# Mutating a helical minibinder against a salmonid C-type lectin domain

The starting design is a 69-residue minibinder that rests two helices against a largely helical patch of its target, a C-type lectin domain-containing protein from Salmonidae. All structures and outcomes here are computed, with none measured experimentally.

Target sequence: MTMLTSLLLLSAAFALGDANSLLEEDLCPSGWTKYGSRCLMFVKTTRSWPEAERYCVSLGDQLVSVPNVVEYLGANLASVHSSEEDQFLQALVLVKTVGFPPTWIGGFYSVKDRRWFWSDGSDFDHQNWAEGRPDAGARESCVHINFGGQQLWNNALCERSLPSVCSLRLLPLRQSIH

Starting design: MMTKKQYENLKHIKRIVKIARKVGNEELLEEARETAEEVIEGNISDEELEEKVEKMEEELMDFLRRRAQ

Predicted complex (target, then binder):
């Protein structure tokens, strides 16, 4: 192996290391926790579901204007698409509160359409309801985690004041300009 | 992004937290919270995570045995 070949291999290894470091460090803003192509933030201040959703959107709007190698695509109350994501959200809430308080996520029921939606527009393709839920109590219902002894999902009046989890979407790496 | 070992050990940590709160073991509760934080921040290897969870489970069992006497 020649000296030139060795220098080229060192340069490539260094560049790969730098790229990985930048991707990991720059994916989430300070105060947000990375999960896949999304960043999550627990919001301790209690709000009604609509006010919590508006707050998450406002945070995303502020971040979208920041020049960055990785683009932020906006934020909503968190959607949940797997049992692993459910577990991660519970861990995040545990870390921030030392407990399992009821916490808003982005699910809501549309009476007109007679189905559940995520406020971020993603498919409602995962469910983790507590026993006996969702029930027919309220005309309009919103979803929170950490209900009951098993910390599963509940549908509650959207006017209840709860803490929440915001989710910030990132531009997929394939669509990043570089 | 979550490894199988992370998923399983977070379930163990949740159980430890529930029991530690119920029996009032604040030191173990904080240890479990800190370990969960290391997991969600990606600051712990799967091997170290398993070792910490095992130690916490042993500490909890020892605590419960002493109270049963």
């Amino acid at each position: 192996m020649t000296m030139l070949t060795s220098l080229l291999l060192l340069s490539a290894a260094f560049a790969l290391g730098d790229a990985n470091s930048l991707l990991e460090e720059d994916l989430c803003p300070s105060g947000w926790t990375k999960y896949g192509s999304r960043c999550l933030m627990f919001v301790k201040t209690t709000r009604s579901w609509p006010e919590a959703e508006r707050y998450c959107v406002s945070l995303g709007d502020q971040l979208v204007s920041v020049p960055n190698v990785v683009e932020y695509l906006g934020a909503n109350l968190a959607s949940v698409h797997s049992s692993e994501e459910d577990q991660f959200l519970q861990a995040l809430v545990l870390v921030k509160t030392v407990g399992f308080p009821p916490t808003w996520i982005g699910g809501f029921y549309s009476v007109k359409d007679r189905r559940w939606f995520w406020s971020d527009g993603s498919d409602f393709d995962h469910q983790n309801w507590a026993e006996g839920r969702p029930d027919a109590g309220a005309r309009e219902s919103c979803v929170h985690i950490n209900f009951g002894g098993q910390q599963l999902w509940n549908n509650a009046l959207c006017e209840r004041s709860l803490p929440s989890v915001c989710s910030l979407r990132l531009l997929p790496l394939r669509q990043s300009i570089h | 992004m979550m490894t199988k070992k992370q998923y399983e050990n977070l379930k163990h940590i949740k159980r430890i937290v529930k029991i530690a709160r119920k029996v009032g073991n604040e030191e173990l509760l904080e240890e479990a919270r800190e370990t969960a934080e290391e997991v969600i921040e990606g600051n712990i290897s799967d091997e170290e995570l398993e070792e910490k969870v095992e130690k916490m489970e042993e500490e909890l069992m020892d605590f419960l045995r002493r109270r049963a006497q």

The binder's first helix runs from the target's polar Glu84 and Gln87 toward Phe100 and Gln151. Its second helix covers a nonpolar stretch including target Phe88, Ala91, Leu92 and Val95. Every mutation is made in the binder, on the best design so far, called the parent sequence.

## Arg33Glu/Ala36Ile

What happens when the second helix takes a charge reversal and a bulkier side chain?

Prediction: Arg33Glu/Ala36Ile underperforms badly in silico. Binder Arg33 originally lies against target Val95 and Val98, while Ala36 grazes target Leu94 and Val95. The mutant cannot be placed reliably, and neither mutation can be blamed alone.

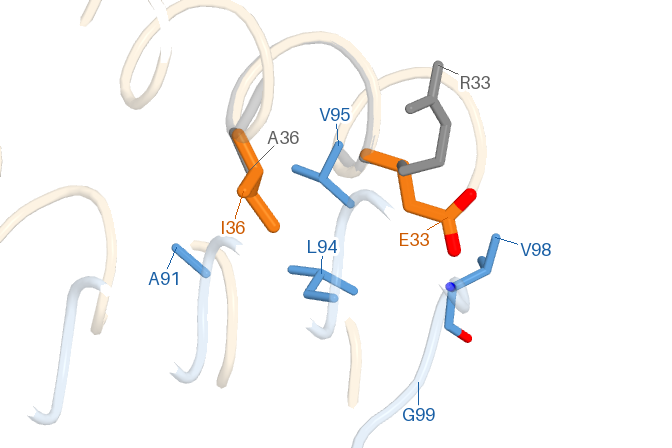
Arg33Glu/Ala36Ile overlaid on the parent pose near target Leu94, Val95 and Val98, with old side chains gray, new ones orange and target residues blue. Here and below, any dashes link polar atoms that lie close in one sampled model; some don't hold up in repeat predictions, and the text doesn't count them.

## Val17Ile/Glu37Phe

Does extra hydrophobic bulk on both helices help?

Prediction: Val17Ile/Glu37Phe comes out far behind. In the parent sequence, Val17 meets target Leu94 and Phe100, and Glu37 meets target Val95. Larger groups may crowd these sites, but no dependable pose emerges to confirm it.

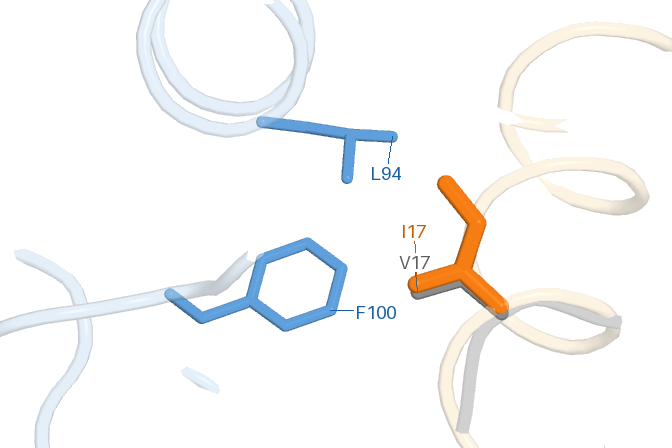
Val17Ile overlaid on the parent pose beside target Leu94 and Phe100.

## Lys18Leu/Ala36Glu

What if the first helix loses a charge and the second gains one?

Prediction: Lys18Leu/Ala36Glu falls far behind, its placement uncertain. Leucine cannot make binder Lys18's hydrogen bonds to target Gln151 and the Gly149 backbone, and glutamate would bring charge beside the target's nonpolar Leu94 and Val95. Either could hurt.

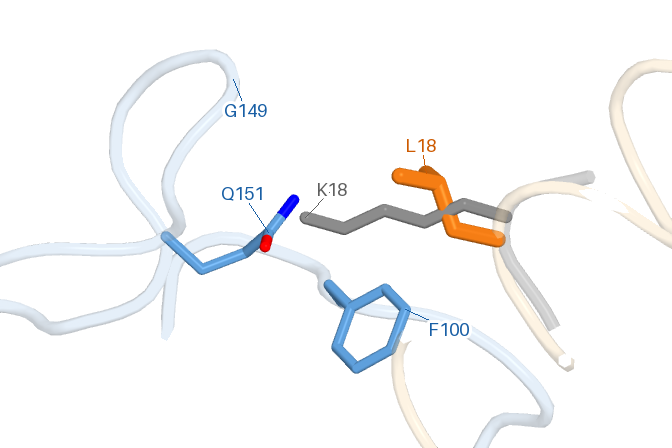
Lys18Leu overlaid on the parent pose near target Phe100, Gly149 and Gln151.

## Leu10Ala/Ala36Pro

How do a shorter side chain and a proline fare together?

Prediction: Leu10Ala/Ala36Pro underperforms by a wide margin and has no convincing pose. Alanine shortens binder Leu10's reach toward target Gln87 and Ala91, while proline may distort the second helix.

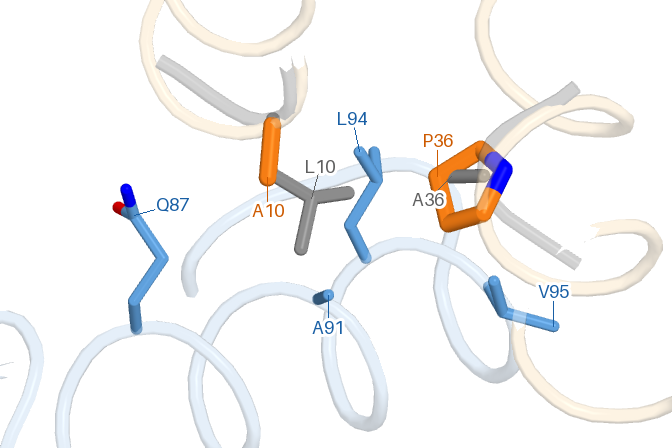
Leu10Ala/Ala36Pro overlaid on the parent pose near target Gln87, Ala91, Leu94 and Val95.

## Ala36Asn

What does a polar amide do at binder position 36?

Prediction: Ala36Asn alone puts the design far behind. Alanine's light touch on target Leu94 and Val95 disappears, and the binder adopts another pose. This nonpolar patch probably offers an amide too little in return for shedding water.

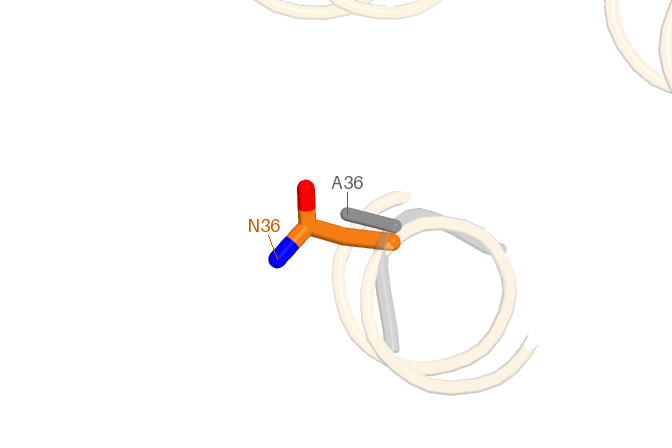
Ala36Asn with the parent overlaid on the new pose, where no target residue is near enough to draw.

## Lys14Ala/Val17Leu

How does the first helix respond to trimming one residue and enlarging another?

Prediction: Lys14Ala/Val17Leu heavily underperforms, with no trustworthy placement. Alanine cannot supply binder Lys14's hydrogen bonds to target Gln87 and Gln90, and leucine may fit target Leu94 and Phe100 less neatly than valine.

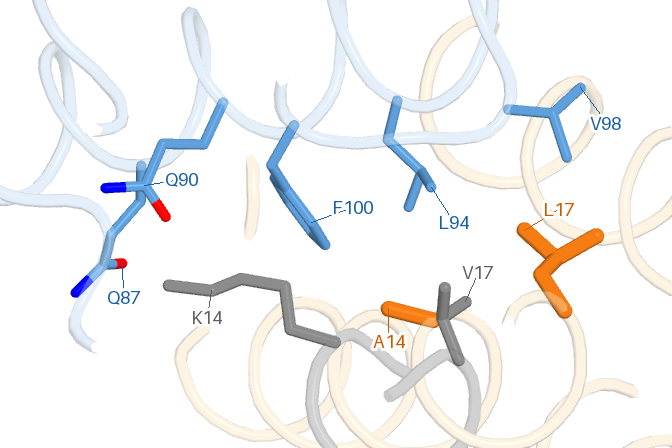
Lys14Ala/Val17Leu with target Gln87, Gln90, Leu94 and Phe100.

## Lys18Asn/Ala32Ile

What comes of pairing a shorter polar residue with a larger nonpolar one?

Prediction: Lys18Asn/Ala32Ile comes out far behind. Binder Lys18 originally reaches target Phe100, Gly149 and Gln151, whereas binder Ala32 has no lasting target contact. The mutant's pose is too uncertain to reveal the cause.

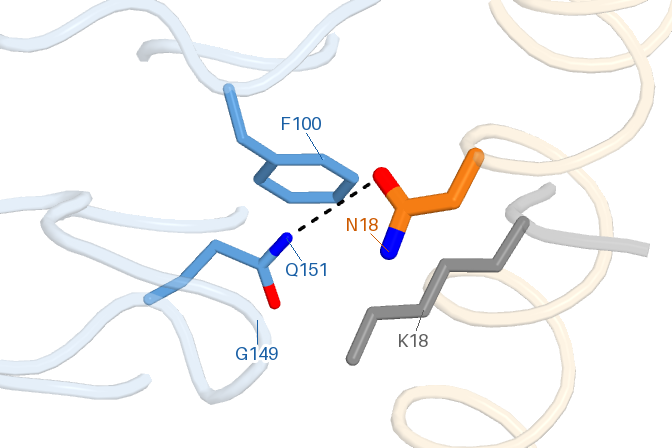
Lys18Asn with target Phe100, Gly149 and Gln151.

## Arg21Met/Ala36Val

Do methionine and valine suit these positions?

Prediction: Arg21Met/Ala36Val outperforms the starting design in silico and becomes the parent sequence. Binder position 21 trades a hydrogen bond to the target's Val98 backbone for packing against Gly99 and Phe100. Binder Val36 settles against target Ala91 and Val95, although binder Ile40 loses Ala91. Valine plausibly fills space that alanine leaves open, but the mutations' contributions cannot be separated.

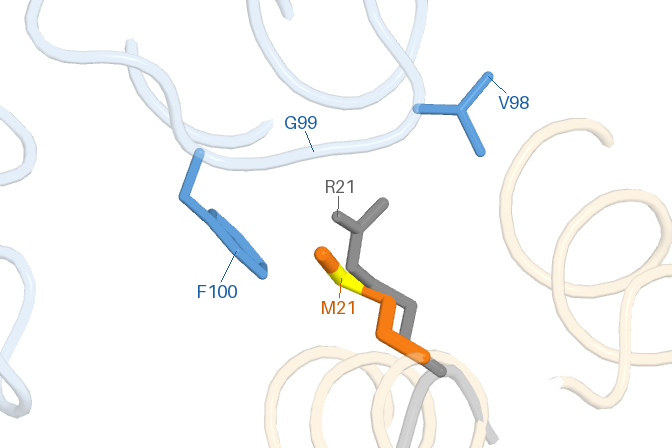
Arg21Met with target Val98, Gly99 and Phe100.

## Tyr7His/Ile40Tyr

What do new aromatic rings on both helices do?

Prediction: Tyr7His/Ile40Tyr lands far behind, without a reliable pose. Binder Ile40 nestles among target Thr33, Phe88, Leu92 and Val95, where tyrosine may be too large. Histidine also replaces the ring facing target Ser83, Glu84 and Gln87.

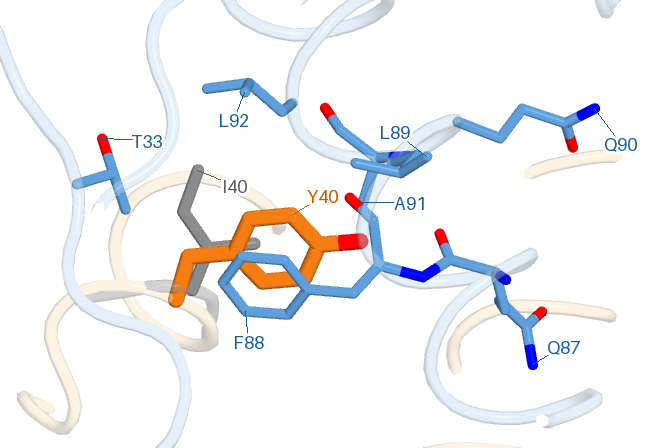
Ile40Tyr overlaid on the parent pose near target Thr33, Phe88, Ala91 and Leu92.

## Tyr7Met

Does binder position 7 need a ring?

Prediction: Tyr7Met comes out ahead and is carried forward. Methionine keeps contact with target Glu84 and Gln87, giving up Ser83 and a backbone hydrogen bond to Gln87. Binder Lys11 replaces Leu10 against that glutamine. A flexible chain may fit better here, though the contacts alone do not explain the gain.

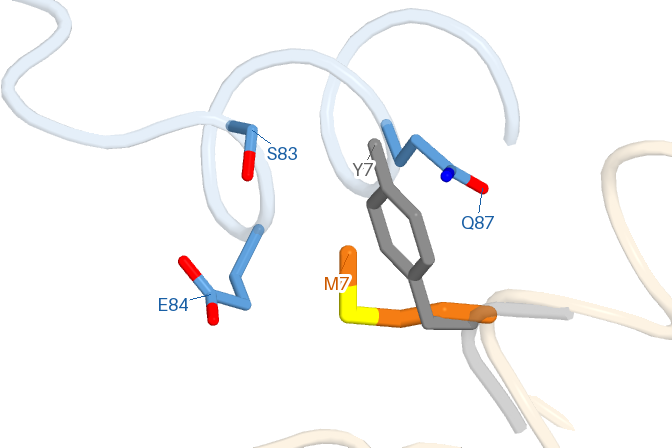
Tyr7Met with target Ser83, Glu84 and Gln87.

## Met2Leu/Ala32Val

What about branched side chains near the amino terminus and in the second helix?

Prediction: Met2Leu/Ala32Val outperforms the parent sequence and replaces it. Binder Leu2 retains methionine's contacts with target Glu84, Gln87 and Phe88, adding a backbone hydrogen bond to Glu84, while binder Val32 now brushes target Leu94. Binder Leu10 and Ile40 gain packing against target Ala91, but binder Lys11 loosens from target Gln87 and binder Lys14 loses its bond to target Gln90. The pair may seat the binder better on the nonpolar patch.

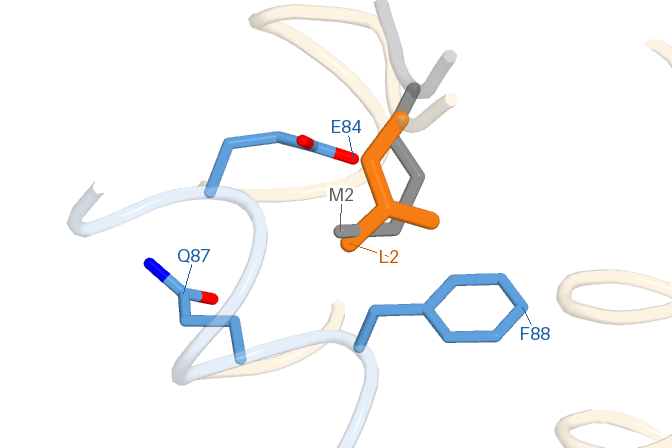
Met2Leu with target Glu84, Gln87 and Phe88.

## Met7Arg/Met21Ile

What follows from exchanging both newly introduced methionines?

Prediction: Met7Arg/Met21Ile underperforms severely. Binder Met7 lies against target Glu84 and Gln87, while binder Met21 by now only skims target Val98 and Gly99. Arginine could in principle pair with Glu84, but no credible pose supports that, and the cause stays unresolved.

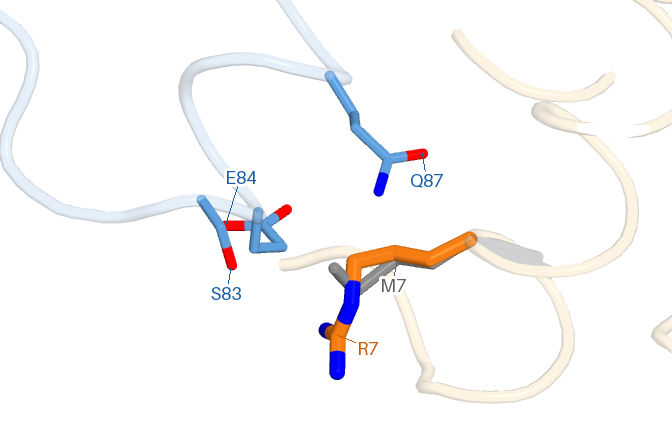
Met7Arg overlaid on the parent pose near target Ser83, Glu84 and Gln87.

## Lys18Asn/Glu41His

How does asparagine at position 18 fare with a different partner?

Prediction: Lys18Asn/Glu41His comes out about level and is not kept. Binder Asn18 preserves the hydrogen bond to target Gln151 but loses the one to Gly149, and binder His41 newly grazes target Glu25 and Thr33. Ala32Ile may therefore explain the earlier setback, though the parent sequence has changed too.

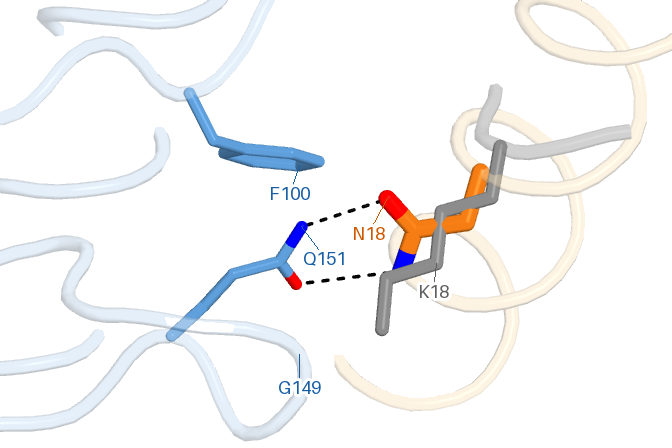
Lys18Asn beside target Phe100, Gly149 and Gln151.

## Gln6Lys/Asn25His

Do positions outside the interface matter?

Prediction: Gln6Lys/Asn25His comes out behind. Neither position holds a target contact before or after, and binder Lys11 even gains packing against target Gln87, so the contacts leave this decline unexplained.

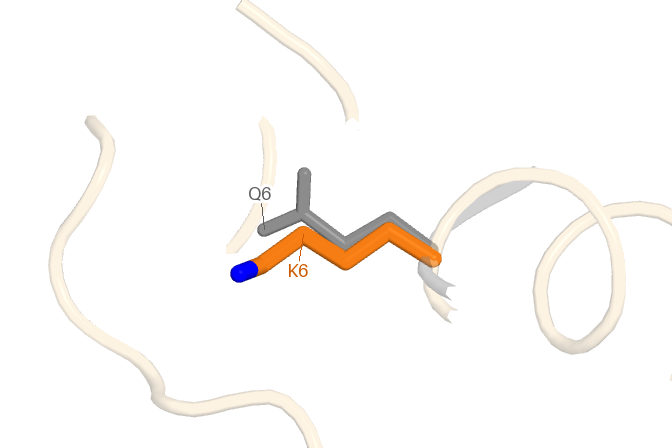
Gln6Lys, with no target residue near enough to draw.

## Met1Gly/Lys11Asp

What if the first side chain goes and a charge is reversed?

Prediction: Met1Gly/Lys11Asp roughly ties with the parent sequence, which stays. Glycine only brushes target Tyr35, where methionine packed, and binder Ile40 loses target Ala91. New hydrogen bonds may compensate: binder Asp11 and the Met7 backbone reach target Gln87, and binder Lys14 reaches target Gln90.

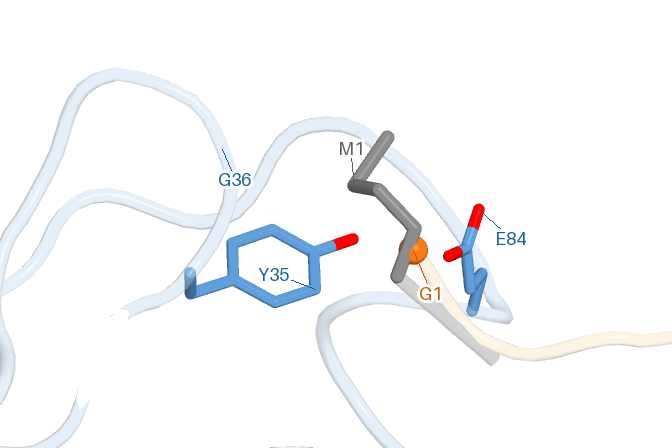
Met1Gly with target Tyr35, Gly36 and Glu84.

## Ile40Lys

Can lysine stand in for isoleucine at binder position 40?

Prediction: Ile40Lys drops the design far behind and leaves its pose uncertain. Isoleucine sits among target Thr33, Phe88, Ala91, Leu92 and Val95. Burying a charge in that mostly hydrophobic site is probably costly.

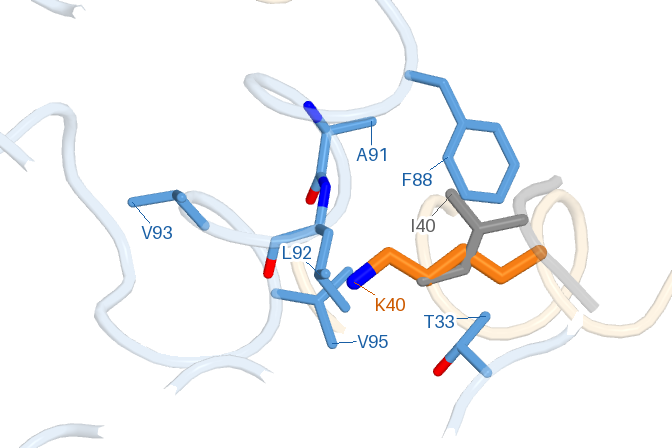
Ile40Lys overlaid on the parent pose near target Thr33, Phe88, Leu92 and Val95.

## Asn43Arg

Does a positive charge in the loop after the second helix change anything?

Prediction: Asn43Arg performs much like the parent sequence and is not retained. Neither side chain persistently touches the target, which may explain the tolerance.

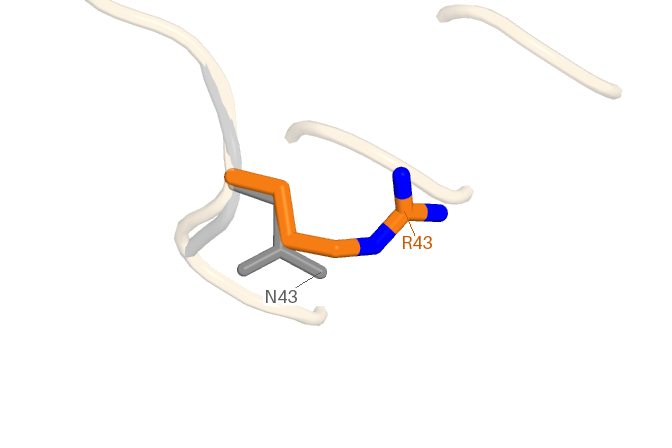
Asn43Arg, with no target residue within drawing distance.

## Met1Ile/Leu2Thr

How does the amino terminus take two beta-branched residues?

Prediction: Met1Ile/Leu2Thr greatly underperforms in silico. Binder Ile1 still meets target Tyr35, but binder Thr2 loses leucine's hold on target Glu84, Gln87 and Phe88. Binder Leu10 also leaves target Ala91, while binder Lys14 regains target Gln90. Position 2 is the likelier cause, though it is not tested alone.

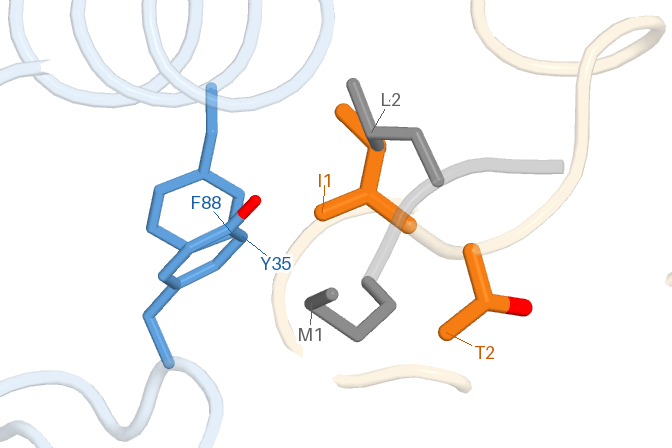
Met1Ile/Leu2Thr near target Tyr35 and Phe88, with the parent overlaid on the new pose.

## What this target wants from a binder

The best design carries Met2Leu/Tyr7Met/Arg21Met/Ala32Val/Ala36Val. It comes out far ahead of the start in the prediction, with a confidently modelled interface.

Final design: MLTKKQMENLKHIKRIVKIAMKVGNEELLEEVRETVEEVIEGNISDEELEEKVEKMEEELMDFLRRRAQ

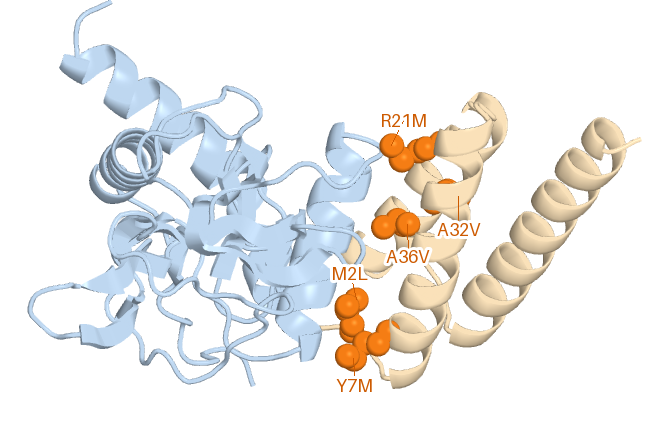
The final complex, with the target pale blue, the binder pale orange and mutated side chains as orange spheres.

The predictions favor moderately sized nonpolar side chains over the target's Phe88, Ala91, Leu92, Leu94, Val95 and Phe100. Binder Leu2, Leu10, Val17, Val36 and Ile40 provide that cover, flanked by Leu29, Arg33 and Glu37 against target Val95 or Val98. At binder position 7, methionine is preferred to tyrosine beside target Glu84 and Gln87.

At the polar edge, the favored designs keep hydrogen-bonding groups at binder positions 14 and 18, where lysines reach target Gln151 and the nearby backbone. Asparagine at 18 appears tolerable in one setting.

The clearest things to avoid are asparagine at binder position 36 and lysine at 40, each sharply disfavored alone. Paired mutations suggest, less certainly, avoiding smaller residues at 2, 10 and 14, larger ones at 17 and 40, and proline or charge at 36.